# Fitting a Minibinder to a PaaI Family Thioesterase

A tryptophan stands out at this binding site, its broad indole ring lying beside a nonpolar patch flanked by arginines. It belongs to our target, a PaaI family thioesterase from Nevskiaceae.

Target sequence: MDSSNNTLQPRLDAAAVETIIRRGLPIAERTDFSIVRIGPGVAEMRFGYAAWMVRPGGSVSGPVLMMATDTAMYAVLLAHTQGEEMALTSDLTFHFLGRARPGDLRVMARLLKLGRRVAVMEVEIRDVADTLVMHASGTYMRPPAAGLKQLS

The 94-residue starting minibinder: SEEELLDRFLREFFRELDEMFREKGLPDRGVMLFRLFQLPFSKFFDEKYSELREKLRKAAEEGKESPEDVFEKFFDEKFGELEKLFDKEYKKFQ

Backbone model:
């Protein structure tokens, strides 16, 4: 079959992905996030509002938006590699498109390419008013074919 | 309380990092591109958050130091380390 079947298929559901992320992040105790949906090549995350996220001036801070981006990229990778937890970011570019109003963030990650060594992803963040406030793109280095090594 | 101090650490850490970005004009550049920043800062944050949580827990259990004093000493020490990490990563981008 040729490239007509290019849609990525998830290997983990939202609950499984969320569990793995919470185990790996010390800050998860203080973070009200959830993985809302896992679909073909996508992960949707809600990043729940908390007062510590807001900078002086009343918007969600840039570094918080960057953290939400990284978490969502990890989520979409985990979902499509059946729990591959070891990934290194080799390139990550952020575009700050507007001020994020205080409130829940809606974070959408797309897995654009899943190669043997490299995964390419993008993320969009919308604030509580549905305004696009962040677009990011990134490349994660996948571990060597360790899964083949684990065959016995 | 311990929980309030941990929330304060989150707020102050992200506030300081946001200010460092703003000093470089980053949020106002739209397409301004920091690459490879996040992994070093995530790693730094994870380590220091866990360390602070343990120190606050011990202070509350032992009662020998006020948790507020523990927080202030910890934050003063680690903020300098954060500034150095930021400067190092920013220079790679230049």
């Amino acid at each position: 079959m040729d490239s007509s079947n290019n849609t990525l298929q998830p290997r983990l559901d939202a609950a499984a992905v969320e569990t793995i992320i919470r185990r790996g992040l010390p800050i998860a105790e203080r973070t009200d996030f959830s993985i809302v949906r896992i679909g073909p090549g996508v992960a949707e995350m809600r990043f729940g509002y908390a007062a510590w996220m807001v900078r002086p001036g009343g918007s969600v801070s840039g570094p918080v938006l960057m953290m939400a981006t990284d978490t969502a990229m990890y989520a979409v990778l985990l979902a499509h590699t059946q729990g591959e937890e070891m990934a290194l970011t080799s390139d990550l570019t952020f575009h700050f498109l507007g001020r994020a109003r205080p409130g829940d963030l809606r974070v959408m990650a797309r897995l654009l390419k899943l190669g043997r060594r490299v995964a390419v992803m993008e993320v969009e963040i919308r604030d509580v008013a549905d305004t696009l406030v962040m677009h990011a793109s990134g490349t994660y280095m996948r571990p060597p074919a360790a899964g083949l090594k684990q065959l016995s | 309380s311990e929980e309030e101090l941990l929330d304060r650490f989150l707020r102050e850490f992200f506030r300081e990092l946001d200010e460092m970005f703003r000093e470089k004009g980053l949020p106002d550049r739209g397409v301004m591109l920091f690459r490879l920043f996040q992994l070093p800062f995530s790693k730094f944050f994870d380590e220091k958050y866990s360390e602070l949580r343990e120190k606050l827990r011990k202070a509350a259990e032992e009662g020998k130091e006020s948790p507020e004093d523990v927080f202030e000493k910890f934050f003063d020490e680690k903020f300098g380390e954060l500034e150095k990490l930021f400067d190092k990563e920013y220079k790679k981008f230049q």

On the binder's first helix, L10, R11 and F14 gather around that tryptophan, W52, while D7 and D18 form salt bridges with target R30 and R55. A binder loop follows the target strand containing F96, and the second helix reaches from target S90 to P26.

All structures and binding effects here come from computation; none has been measured at the bench. Each mutant is made from, and compared with, the best binder so far, called the incumbent.

## S50N

Problem: S50, in the second helix, grazes target P26. What happens with asparagine here?

Solution: Predicted affinity falls sharply, and the mutant cannot be placed reliably on the target. So faint an original contact does not explain the loss. Serine stays.

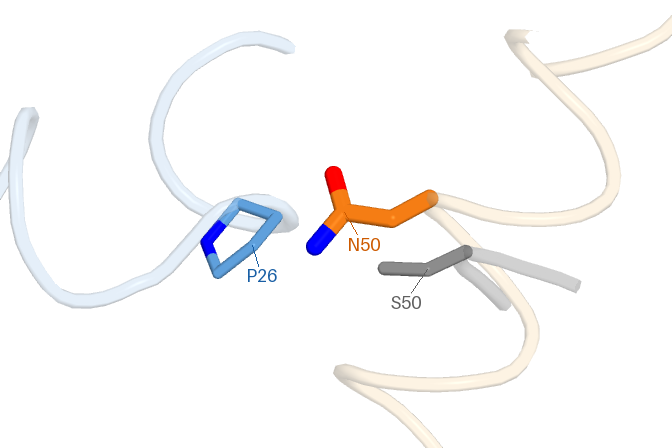
S50N beside target P26, with the old side chain in gray, the new in orange and the target in blue. Dashes in these pictures mark polar contacts in a single prediction; some don't hold up in repeat predictions, and the text doesn't count them.

## M32L

Problem: Loop residue M32 brushes target F94. How does leucine compare?

Solution: The mutant is predicted to bind more tightly and becomes the incumbent. L32 rests against target F96, and binder F34 gains contact with target F94. Branched and less flexible than methionine, leucine may settle more readily against this aromatic surface.

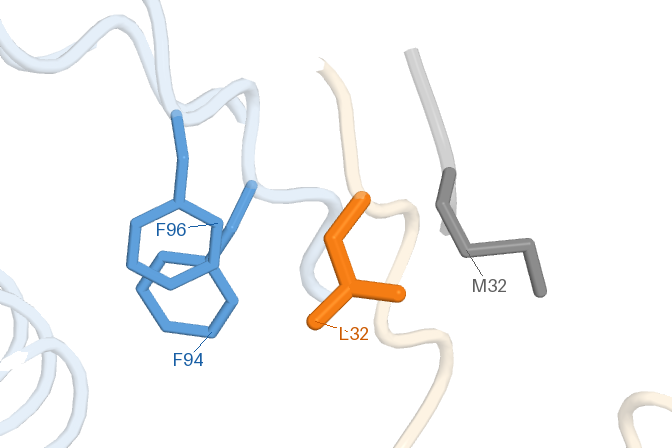
M32L with target F94 and F96.

## R11K and G30W

Problem: First-helix R11 lies against target W52, and loop residue G30 just reaches target F96. What follows from making them lysine and tryptophan?

Solution: The pair is predicted to be very harmful and is dropped. No dependable binding arrangement emerges. Lysine lacks arginine's flat face, and tryptophan may crowd or strain the loop, but either could be responsible.

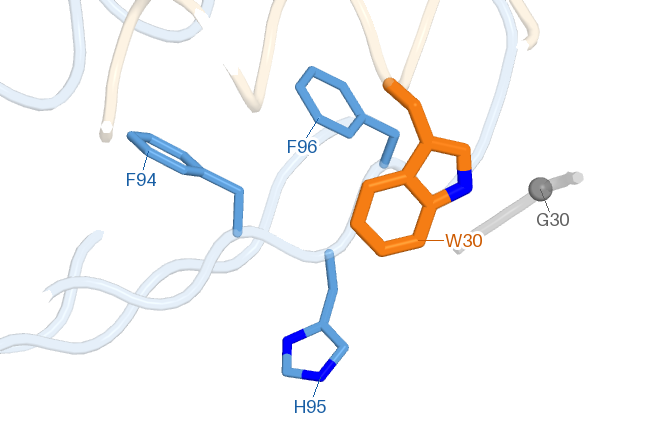
G30W, overlaid on the earlier pose, with target F94, H95 and F96.

## L6H and S42Q

Problem: First-helix L6 contacts target R30, while second-helix S42 skims target D70. How do histidine and glutamine fare in their places?

Solution: The modelled interaction gets much weaker, so the incumbent stands. With the mutant's placement uncertain, we can only suspect lost packing at position 6 or crowding at 42.

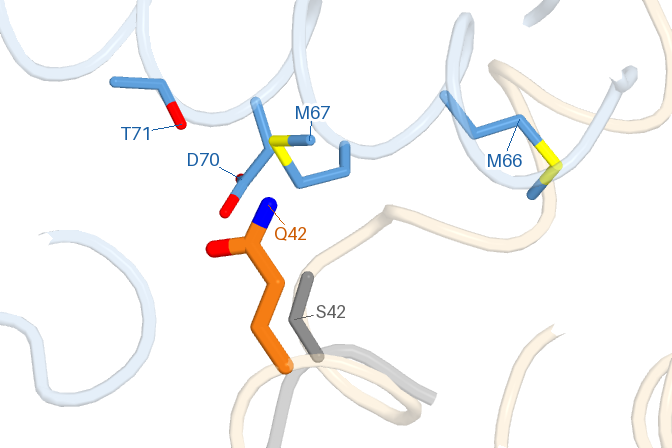
S42Q, overlaid on the earlier pose, with target M66, M67, D70 and T71.

## F14Y and S42D

Problem: First-helix F14 nestles among target I27, W52, P63, V64 and M67. What if it gains a hydroxyl while S42, near target D70, becomes aspartate?

Solution: Predicted affinity drops steeply, and neither mutation is kept. There is no trustworthy complex to inspect. A buried hydroxyl and repulsion between carboxylates are both plausible costs, which this mutant cannot separate.

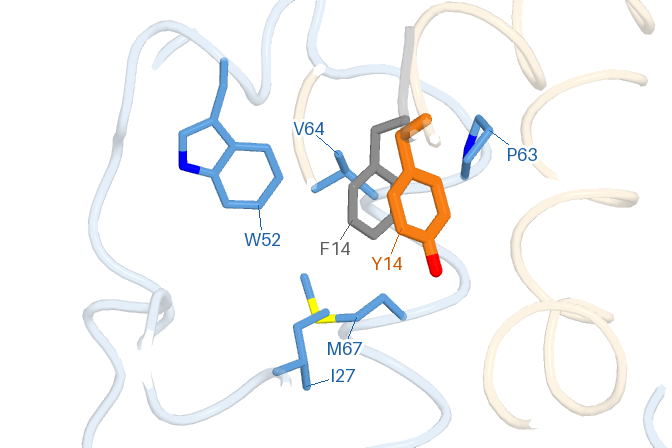
F14Y, overlaid on the earlier pose, among target I27, W52, P63, V64 and M67.

## D7L

Problem: D7, in the first helix, forms a salt bridge with target R30. What does leucine do here?

Solution: This mutant is predicted to bind far more weakly and is set aside. Its position on the target is unresolved, but the missing charge pair is a likely cause.

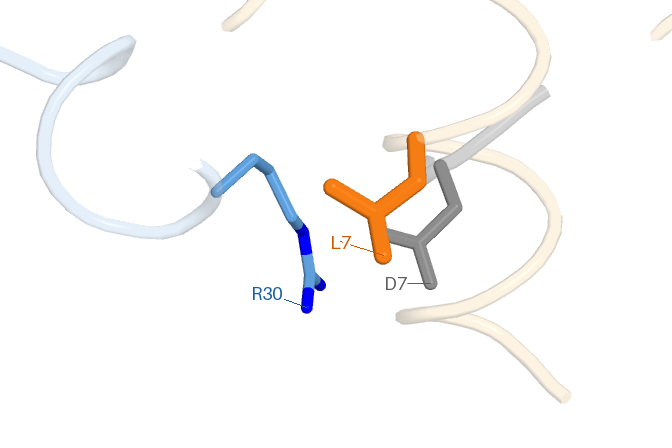
D7L, overlaid on the earlier pose, with target R30.

## D7A

Problem: Suppose that same partner of target R30 becomes alanine, which is small and favors helices. What then?

Solution: Alanine is also predicted to be very harmful, again leaving no convincing complex. Similar losses with large and small replacements suggest that the carboxylate is what matters. D7 stays.

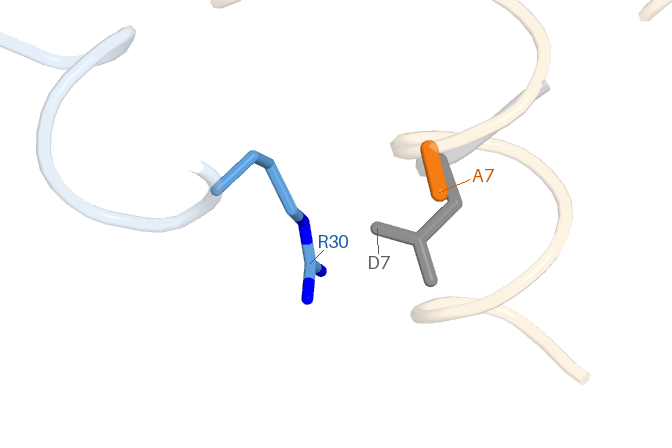
D7A, overlaid on the earlier pose, with target R30.

## L10W

Problem: First-helix L10 sits against target I27, R30 and W52. How does tryptophan suit these neighbors?

Solution: The modelled interaction weakens greatly, and leucine remains. The mutant has no well-defined placement, perhaps because the indole needs more room than this spot offers.

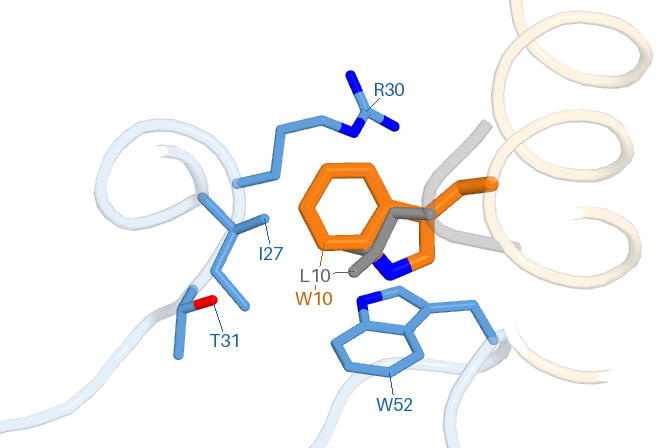
L10W with target I27, R30, T31 and W52.

## L33P and F34Y

Problem: Loop residue L33 lightly touches target T93, and second-helix F34 contacts target M66 and F94. What comes of substituting proline and tyrosine?

Solution: Predicted affinity rises, and both mutations carry forward. P33 grazes target D91, while Y34 lies against target S90 and L92. Binder F37 gains contact with target D70 and F94, and binder F41 with target M67, though binder R35 loses its salt bridge to target D91. Proline may stiffen the loop, and tyrosine may suit the partly polar surface, but neither earns separate credit.

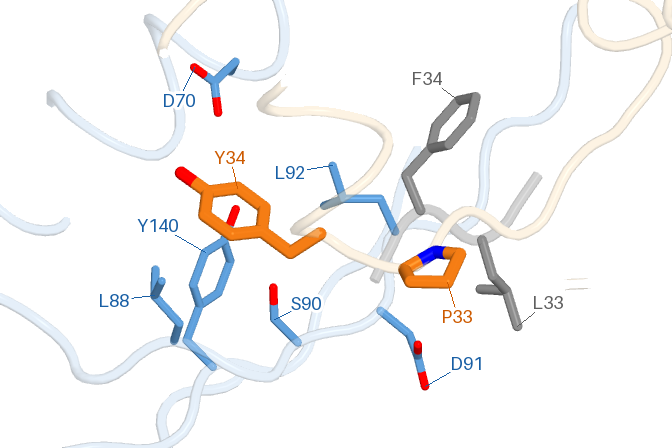
L33P and F34Y, with the old binder overlaid on the new pose, near target D70, S90, D91 and L92.

## P27F

Problem: The binder's loop residue P27 leans on target F96. What does exchanging its ring for phenylalanine's do?

Solution: The mutation is predicted to be helpful and joins the incumbent. F27 keeps the contact and also reaches target G62 and P63, probably an advantage of its larger nonpolar surface. The binder shifts: R15 meets target P56 and D18 hydrogen-bonds to the backbone of target G62, while E3 trades its salt bridge with target R30 for packing.

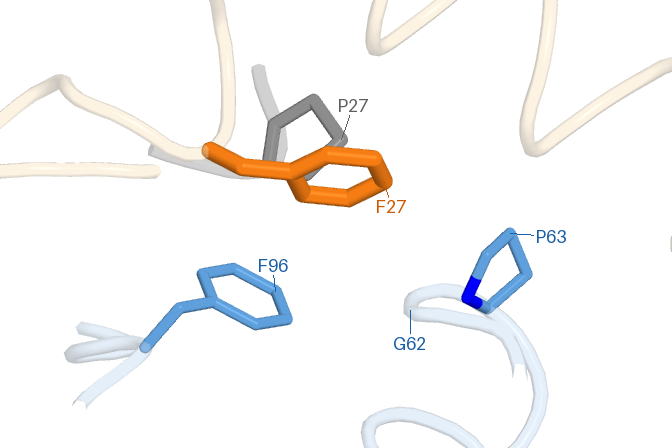
P27F with target G62, P63 and F96.

## V31L

Problem: Loop residue V31 rests on target T93. Does leucine's extra carbon matter?

Solution: Predicted affinity is essentially unchanged, so valine stays. L31 touches the same threonine, and the added length apparently finds nothing new.

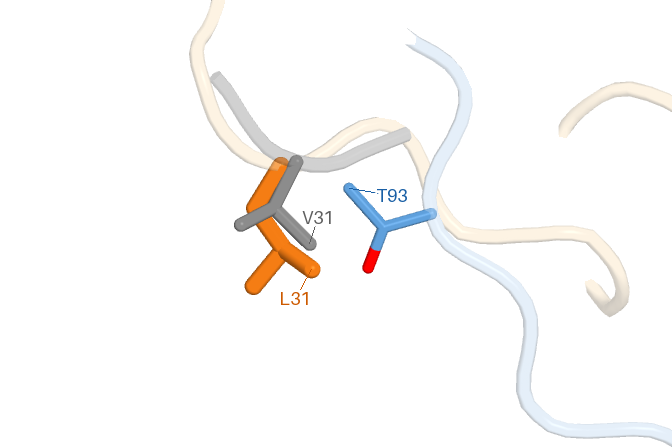
V31L with target T93.

## R29L

Problem: The binder's R29, also in the loop, makes glancing contact with target F94. What is the effect of leucine?

Solution: The swap is predicted to be harmless, but brings no gain and is not kept. L29 has no consistent target partner, suggesting that this side chain contributes little.

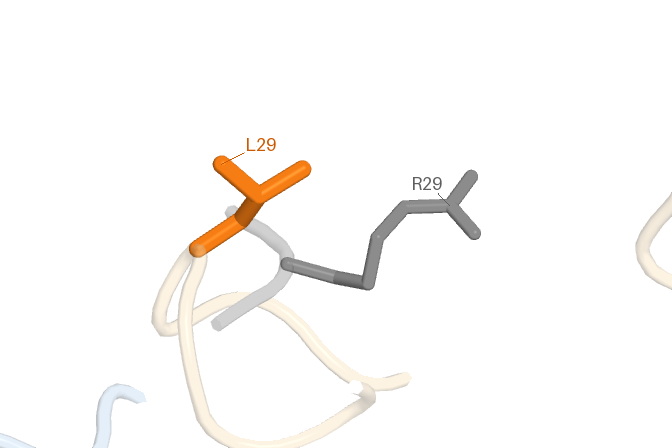
R29L, with no target residue close enough to draw.

## P33R and L39A

Problem: Loop residue P33 now brushes target L92, and second-helix L39 covers target A87 and L88. How do arginine and alanine compare?

Solution: Much weaker binding is predicted, and the incumbent holds. Neither new residue keeps a stable target contact, and binder Y34 loses its hydrogen bond to target D70 and its packing against target D70 and M73. A looser loop, a shortened nonpolar side chain, or both may unseat the tyrosine.

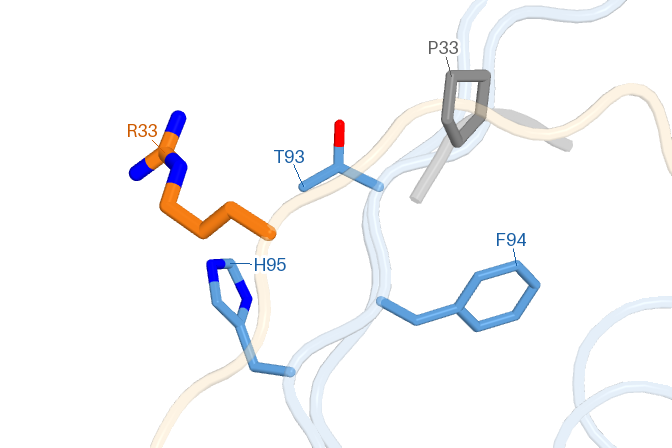
P33R, with the old binder overlaid on the new pose, near target T93, F94 and H95.

## F14W

Problem: Return to F14, surrounded by target I27, W52, P63, V64 and M67. What happens with a larger aromatic ring?

Solution: Predicted affinity falls a long way, so phenylalanine is retained. W14 keeps those partners except V64. Binder Q38 loses its hydrogen bond to target D70, and binder Y34 leaves target S90. The bulk seems to disturb the second helix's seating, outweighing new contacts with target R30.

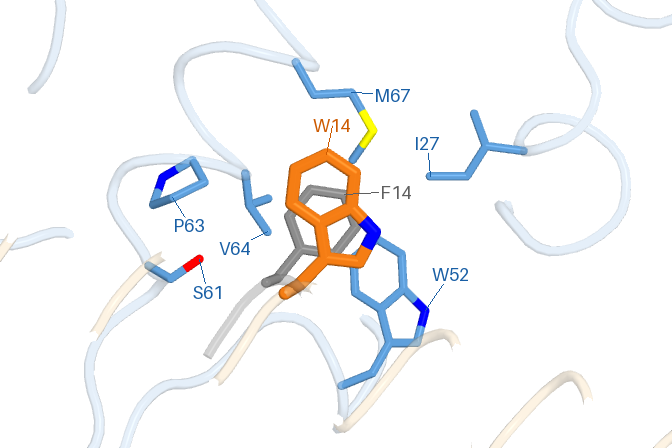
F14W among target I27, W52, S61, P63, V64 and M67.

## R11I

Problem: First-helix R11 lies along target W52. How does nonpolar isoleucine serve there?

Solution: The modelled interaction gets weaker, and arginine stays. I11 still touches the tryptophan, so contact alone does not explain the result. Arginine may offer a cation–π attraction that isoleucine cannot.

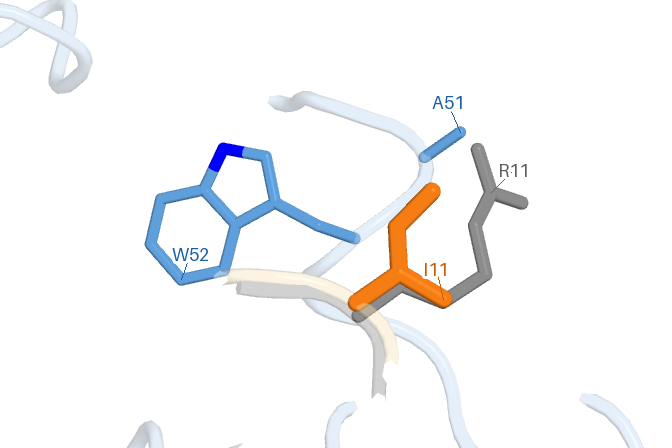
R11I with target A51 and W52.

## L10W on the current incumbent

Problem: The binder has acquired L33P, F34Y and P27F since we last tried this mutation. With L10 still against target I27, R30 and W52, how does tryptophan fare now?

Solution: Once more it is predicted to be very harmful and is discarded. This time we can see W10 keeping those partners and adding target T31, while binder R53 loses packing against target E29. An extra neighbor may signal crowding rather than a better fit.

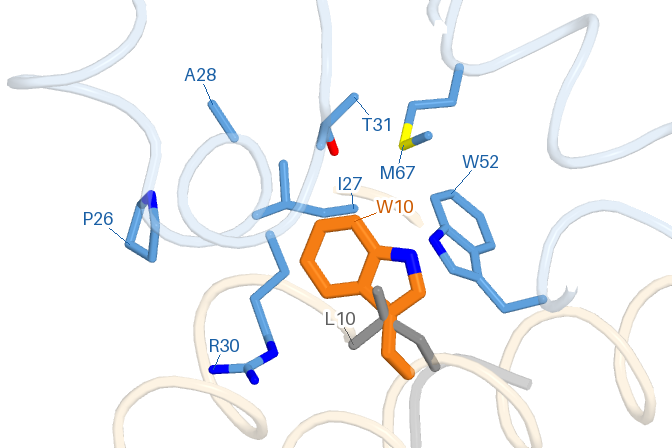
L10W amid target residues including I27, R30, T31 and W52.

## L17F

Problem: First-helix L17 presses on target P63. What does phenylalanine make of that proline?

Solution: The mutant is predicted to bind much more weakly, leaving the incumbent in place. F17 still meets the proline, but the binder moves. Although its loop gains contacts with the target strand, F14 loses target I27 and Y34 loses target D70. The ring probably pushes these anchors out of position.

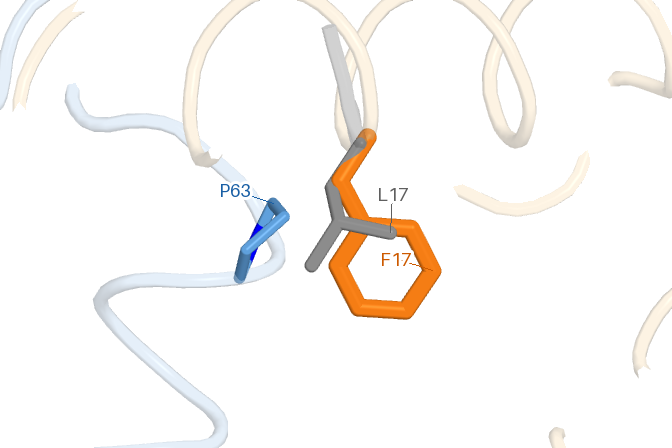
L17F with target P63.

## L10M and R35Y

Problem: L10 contacts target I27, R30 and W52, while second-helix R35 skims target A87, L88 and S90. What results from methionine and tyrosine, respectively?

Solution: Predicted affinity holds about level, and the pair is not adopted. M10 keeps leucine's partners, while Y35 makes no lasting target contact. Flexible methionine seems to fit where tryptophan does not, though the two mutations could offset each other.

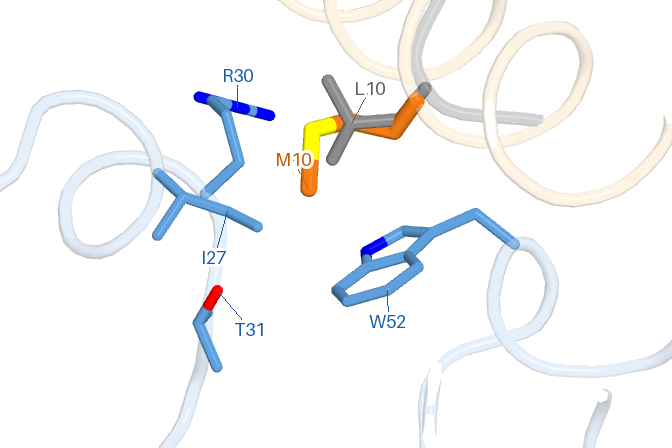
L10M with target I27, R30, T31 and W52.

## The final design

The best design carries P27F, M32L, L33P and F34Y, and is predicted to bind far more tightly than the starting binder.

Final sequence: SEEELLDRFLREFFRELDEMFREKGLFDRGVLPYRLFQLPFSKFFDEKYSELREKLRKAAEEGKESPEDVFEKFFDEKFGELEKLFDKEYKKFQ

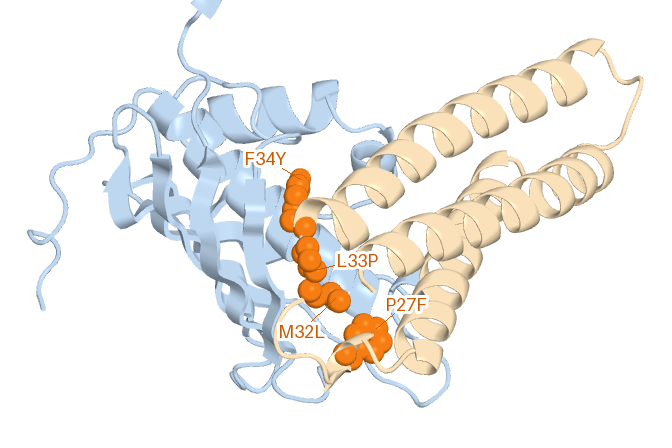
The final complex, with the target in pale blue, the binder in pale orange and side chains that differ from the start as orange spheres.

## What this target wants

Around target W52 and P63, the predictions favor closely fitted nonpolar side chains on the binder: leucine or perhaps methionine at 10, phenylalanine at 14 and leucine at 17. Beside them, they favor aspartate at 7 to pair with target R30, and arginine at 11 against the tryptophan. Binder D18 and R53 also form modelled salt bridges, with target R55 and E29, though no mutant tests them.

Along the target strand, the predictions favor phenylalanine at binder position 27 and leucine at 32, both against target F96, together with the P33 and Y34 pair. In the final model, Y34 and Q38 hydrogen-bond to target D70, and several much weaker predicted binders lose one of those bonds. Positions 29 and 31 accept leucine without benefit.

The predictions argue against larger aromatics at binder positions 10, 14 and 17, removing the charge at 7, isoleucine at 11 and asparagine at 50. Changes at 6, 30, 39 and 42 also warrant caution, although the evidence there comes only from paired mutations.